Q: The target is gamma-crystallin N from Gnathostomata.

Target sequence: MSQYSGKIIFYEGKCFTGRKLEVFGDCDNFQDKGFMNRVNSIRVETGAWICYDHPDFKGQQYILERGEYPDFHRWNGHNDHMGSCKPVRMHGERYRLELFEGCNFTGQCMEFCEDCPFLQGRGWNKNCVNACKVYGDGAWVLYEEPNYRGRMYIVERGDYRSFNDWQSQSANIQSVRRVVNYF

Starting binder: MAEKIDESELDEDERDLLEVLRRRARRAGKPATQAQLRRNLALFREFMEDPGARGWWRRLRRR

A: All structures and binding effects here are computed predictions, not measurements.

Q: The first step swaps R24L, Q36M and L43M into the binder. What do the old residues touch?

A: Arg24 rests on the target's Gly123, Gln36 grazes its Asn127, and Leu43 meets its Gln174. The calculation strongly disfavors the variant. No reliable complex emerges, so contacts cannot explain why.

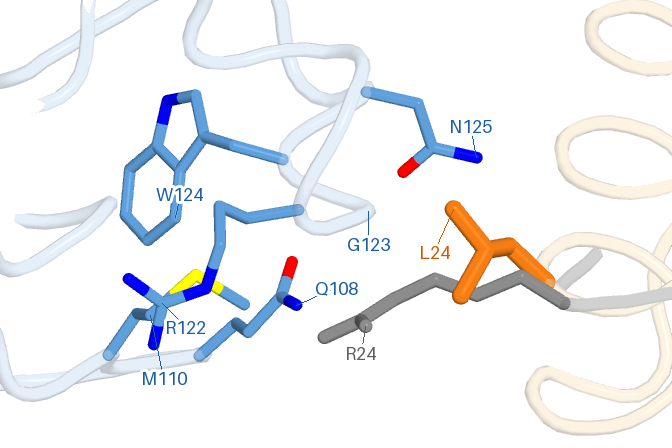
R24L overlaid on the earlier pose near target Gly123 and Asn125, with the old side chain gray, the new orange and target residues blue. Only one of the repeated predictions is pictured each time, with dashes for its possible hydrogen bonds; the text goes by what most predictions agree on, which may be fewer bonds.

Q: What about L17F with R24S, both in helix 1?

A: Leu17 lies against the target's Phe118, and Arg24 against its Gly123. The pair is predicted to be advantageous and becomes the template, the design that further swaps build on. Phe17 reaches both Phe118 and Gln120, while Ser24 hydrogen-bonds to Asn125 and the Gly123 backbone. Binder Leu43 also shifts onto Phe118. A broader ring and a short polar side chain probably suit this loop, though their contributions are inseparable.

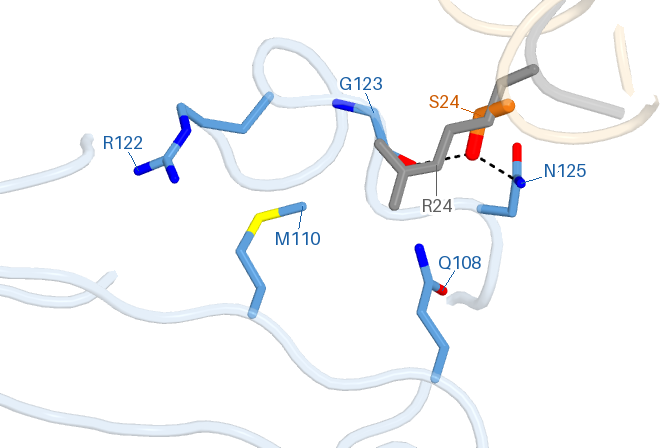
R24S beside target Gly123 and Asn125.

Q: And F17Y, L21Y and D50E?

A: Phe17 covers the target's Phe118 and Gln120, Leu21 brushes its Gln120 and Asn125, and Asp50 bonds to its Asn147 and Arg149. These swaps are disfavored by the calculation. Tyr17 hydrogen-bonds to Gln120, but Tyr21 finds no lasting partner, and Glu50 keeps the Arg149 salt bridge without the Asn147 hydrogen bond. Binder Ser24 also leaves Gly123, perhaps displaced by the added bulk.

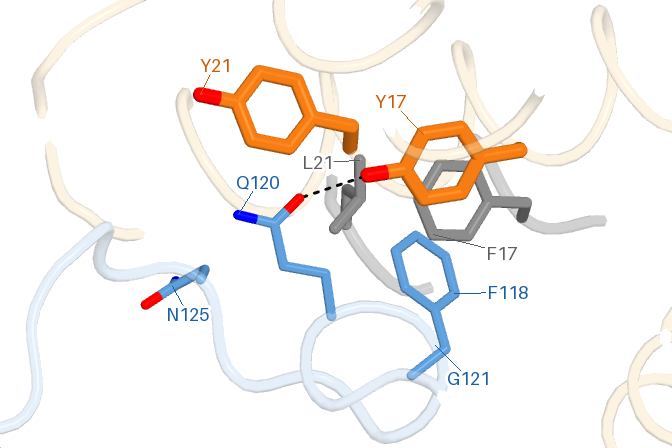
F17Y and L21Y near target Phe118, Gln120 and Asn125.

Q: How do Q36E in helix 2 and A53S in helix 3 fare?

A: Neither old residue holds a lasting contact. The calculation favors this variant, making it the template. Glu36 forms a salt bridge with the target's Lys126, and Ser53 hydrogen-bonds to its Asn147. Together these seem to outweigh losing the bridge from binder Asp50 to Arg149.

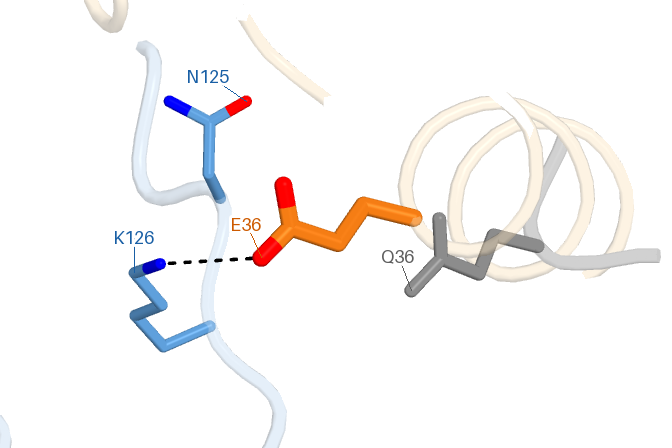
Q36E beside target Asn125 and Lys126.

Q: Suppose the binder takes F17Q, A25S and R39K?

A: Phe17 sits on the target's Phe118 and Gln120, Ala25 skims its Asn125, and Arg39 leans on its Asn127. The combination is predicted to be damaging. Gln17 hydrogen-bonds to the Gln120 backbone and Ser25 to Asn125, but Lys39 hardly reaches Asn127, and binder positions 17 and 43 both leave Phe118. The new bonds may not repay that lost hydrophobic cover.

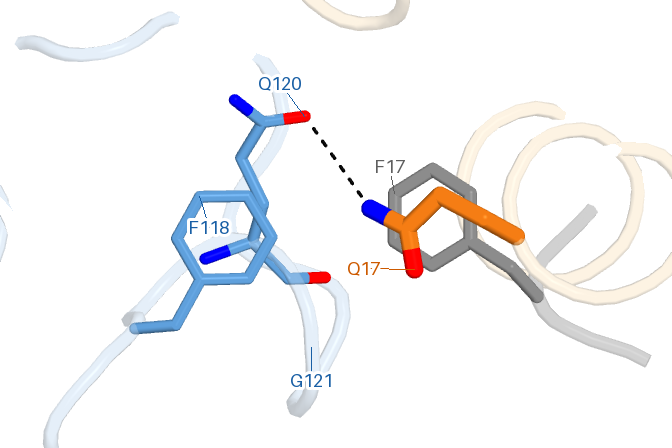
F17Q near target Phe118 and Gln120.

Q: What happens with F17H, A25P and F47Y?

A: Phe17 and Ala25 start as before, and Phe47 in helix 2 presses against the target's Pro117 and Phe118. The prediction is severe damage, with no dependable binding geometry. Proline may disrupt helix 1, and the more polar rings may suit the hydrophobic patch poorly.

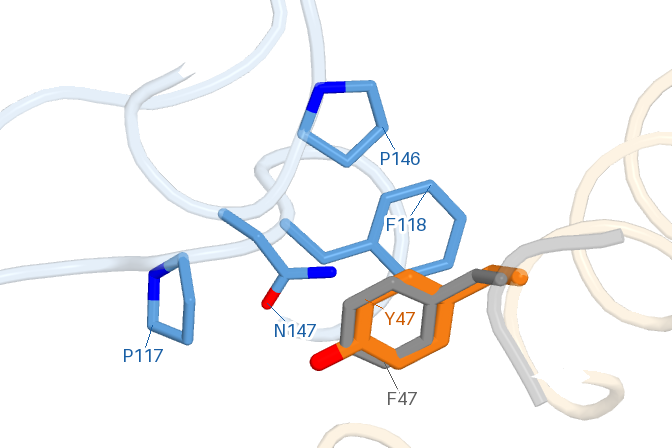
F47Y near target Pro117 and Phe118.

Q: And R39I with S53T?

A: Arg39 contacts the target's Asn127, and Ser53 hydrogen-bonds to its Asn147. The pair is heavily disfavored by the calculation. Ile39 only grazes Asn127, and Thr53 touches Asn147 without the bond. Both newcomers branch close to the backbone, which may strain their helices as well as spoil these contacts.

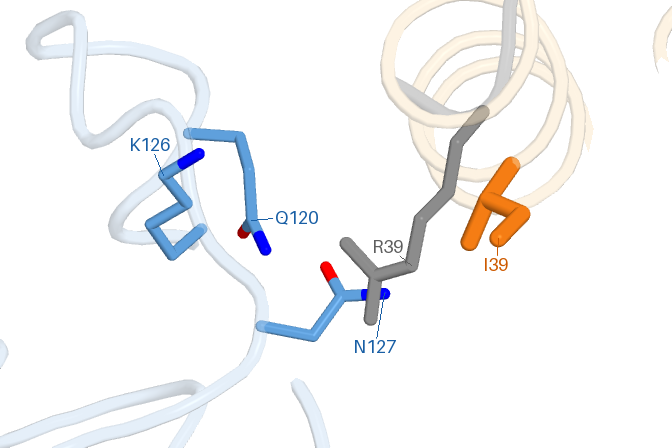
R39I near target Lys126 and Asn127.

Q: What comes of F47M, W56Y and W57S?

A: Phe47 covers the target's Pro117 and Phe118. In helix 3, Trp56 spans its Cys116, Pro117, Phe118 and Gly121, and Trp57 lies over Gly121. Replacing them is predicted to be very damaging, and the binder cannot be placed reliably. Shedding so much aromatic surface is a plausible cause.

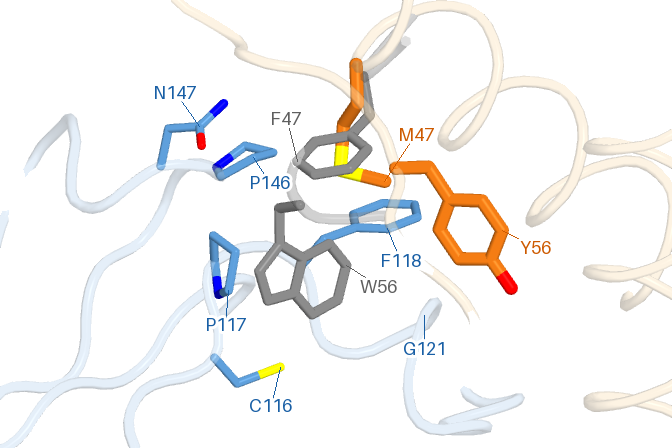
W56Y and F47M overlaid on the earlier pose near target Cys116, Pro117 and Phe118.

Q: How about A32W with L43A?

A: Ala32, in a loop, brushes the target's Asn125, and Leu43 contacts its Phe118. The calculation disfavors the pair. Trp32 settles against Asn125 and Ala43 still touches Phe118, but binder Leu21 loses Gly123 and Asn125, and Arg39 loses Asn127. The large indole may crowd that target loop.

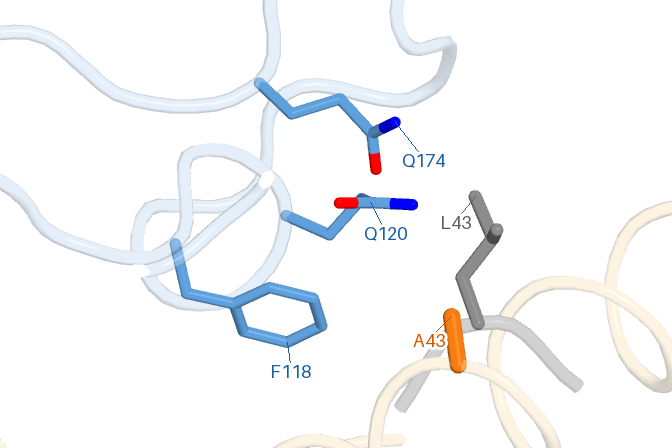
L43A near target Phe118 and Gln120.

Q: And L43Y with S53F?

A: Leu43 meets the target's Phe118, and Ser53 bonds to its Asn147. Substantial damage is predicted. Tyr43 touches Phe118 and Pro146, and Phe53 touches Pro117 and Phe118, giving up the hydrogen bond. Binder Leu21 and Arg39 also lose contacts, suggesting that the extra rings shift the binder.

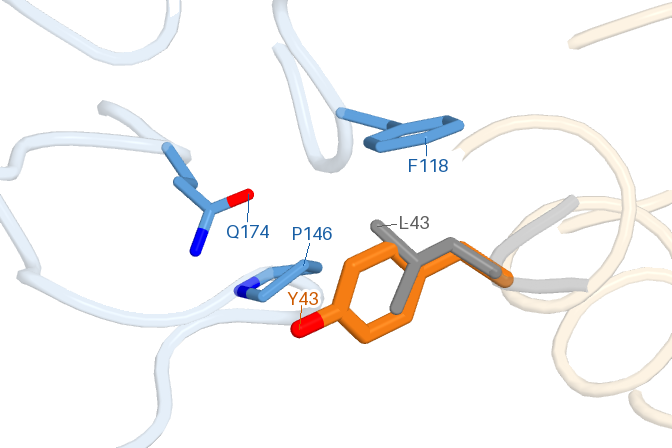
L43Y near target Phe118 and Pro146, with the old binder overlaid on the new pose.

Q: What do V20R and M48L do?

A: Val20 skims the target's Gly121, Arg122 and Gly123, while Met48 has no persistent partner. The calculation comes out strongly against them. Neither new residue engages the target, and binder Leu21 and Ser24 lose Gly123, although hydrogen bonds appear elsewhere. The effect seems indirect, and the contacts leave its size unexplained.

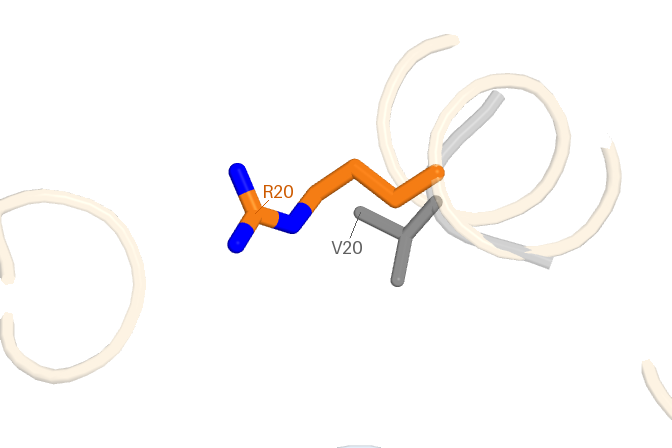
V20R, with the old binder overlaid on the new pose and no target residue close enough to draw.

Q: What about R39P, L43N and F47L, all in helix 2?

A: Arg39 touches the target's Asn127, Leu43 its Phe118, and Phe47 its Pro117 and Phe118. This set is predicted to be highly damaging. Asn43 and Leu47 still reach Phe118, but Pro39 loses contact, and binder Asn40 gives up its bond to the Asn125 backbone. Proline probably distorts the helix.

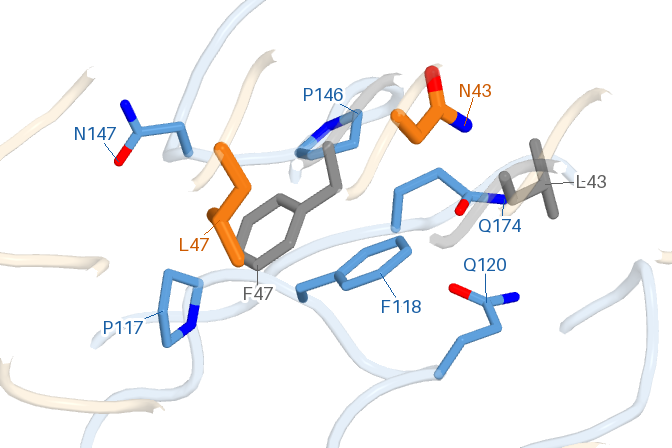
F47L and L43N near target Pro117, Phe118 and Pro146.

Q: And F17Y with L43Q?

A: Both old residues touch the target's Phe118, and Phe17 also meets its Gln120. The variant is sharply disfavored by the calculation. Tyr17 hydrogen-bonds to Gln120 and Gln43 to Gln174, yet binder Leu21 and Ser24 stop resting on Gly123. Burying polar groups beside Phe118 may cost more than those bonds return.

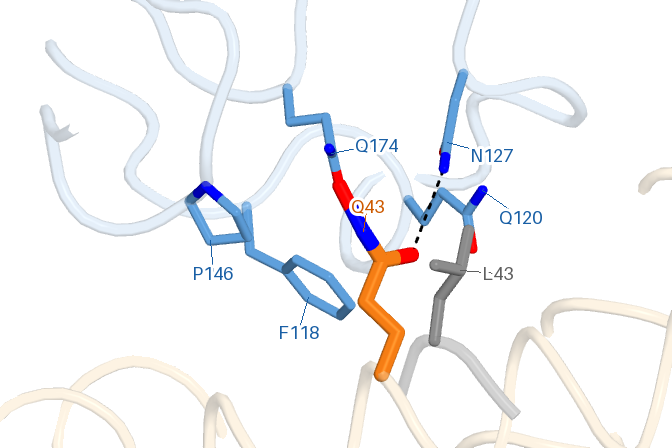
L43Q near target Phe118 and Gln174.

Q: How do N40Q, F47Y and W56E turn out?

A: Asn40 touches the target's Gln120 and bonds to its Asn125 backbone, while Phe47 and Trp56 enclose its Pro117 and Phe118. The swaps are predicted to do great damage, leaving no trustworthy complex. A charge replacing tryptophan on a hydrophobic patch is a likely contributor, though it is not isolated.

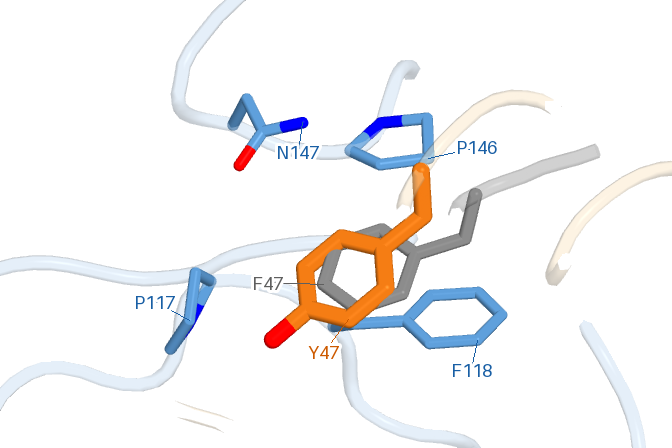
F47Y beside target Pro117 and Phe118.

Q: And E3P, K30G and L43A?

A: Glu3 and Lys30 sit in loops without lasting target contacts, and Leu43 touches the target's Phe118. The calculation favors this set, which becomes the template. Ala43 keeps Phe118, while Pro3 and Gly30 gain no partners, so contacts do not explain the improvement. The loop swaps may help the binder's own fold. Since L43A was disfavored alongside A32W, its companions evidently matter.

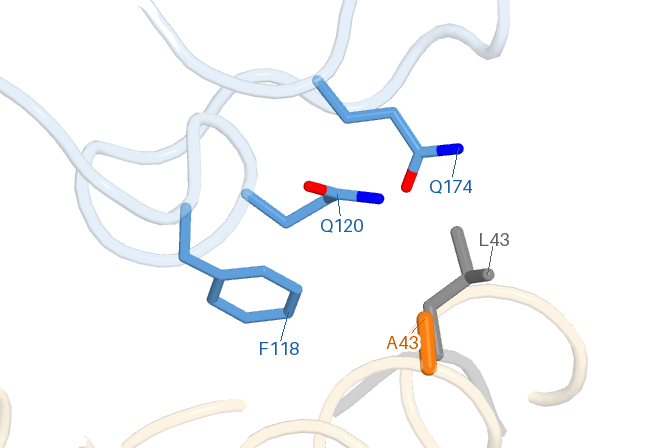
L43A beside target Phe118 and Gln120.

Q: Which design is best overall?

A: This latest template, carrying E3P, L17F, R24S, K30G, Q36E, L43A and A53S. It is strongly favored over the start, and its predicted interface is confident.

Final binder: MAPKIDESELDEDERDFLEVLRRSARRAGGPATQAELRRNLAAFREFMEDPGSRGWWRRLRRR

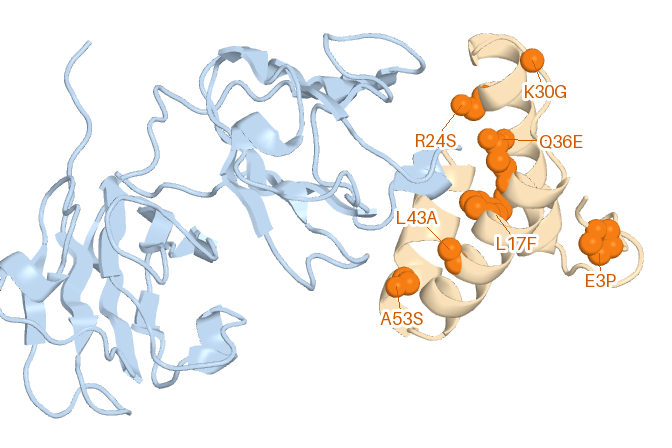
The final complex, with the target pale blue, the binder pale orange and side chains that differ from the start as orange spheres.

Q: What does this target want from a binder?

A: The predictions favor hydrophobic cover around the target's Pro117, Phe118 and Gly121, supplied by binder Phe17, Phe44, Phe47, Trp56 and Trp57, with a small nonpolar residue fitting at 43. Around that core, they favor Leu21 and a short, polar Ser24 against target Gly123 and Asn125, along with Arg39 and Asn40 bonding to the Asn125 backbone. Binder Glu36 complements target Lys126, Ser53 bonds to Asn147, and Arg63 pairs with Glu114.

They disfavor variants with polar groups beside Phe118, fewer aromatic rings, extra bulk at binder positions 21, 32, 43 or 53, or proline inside a helix, even when new contacts appear. Because the swaps always come in groups, each single-position preference remains an inference.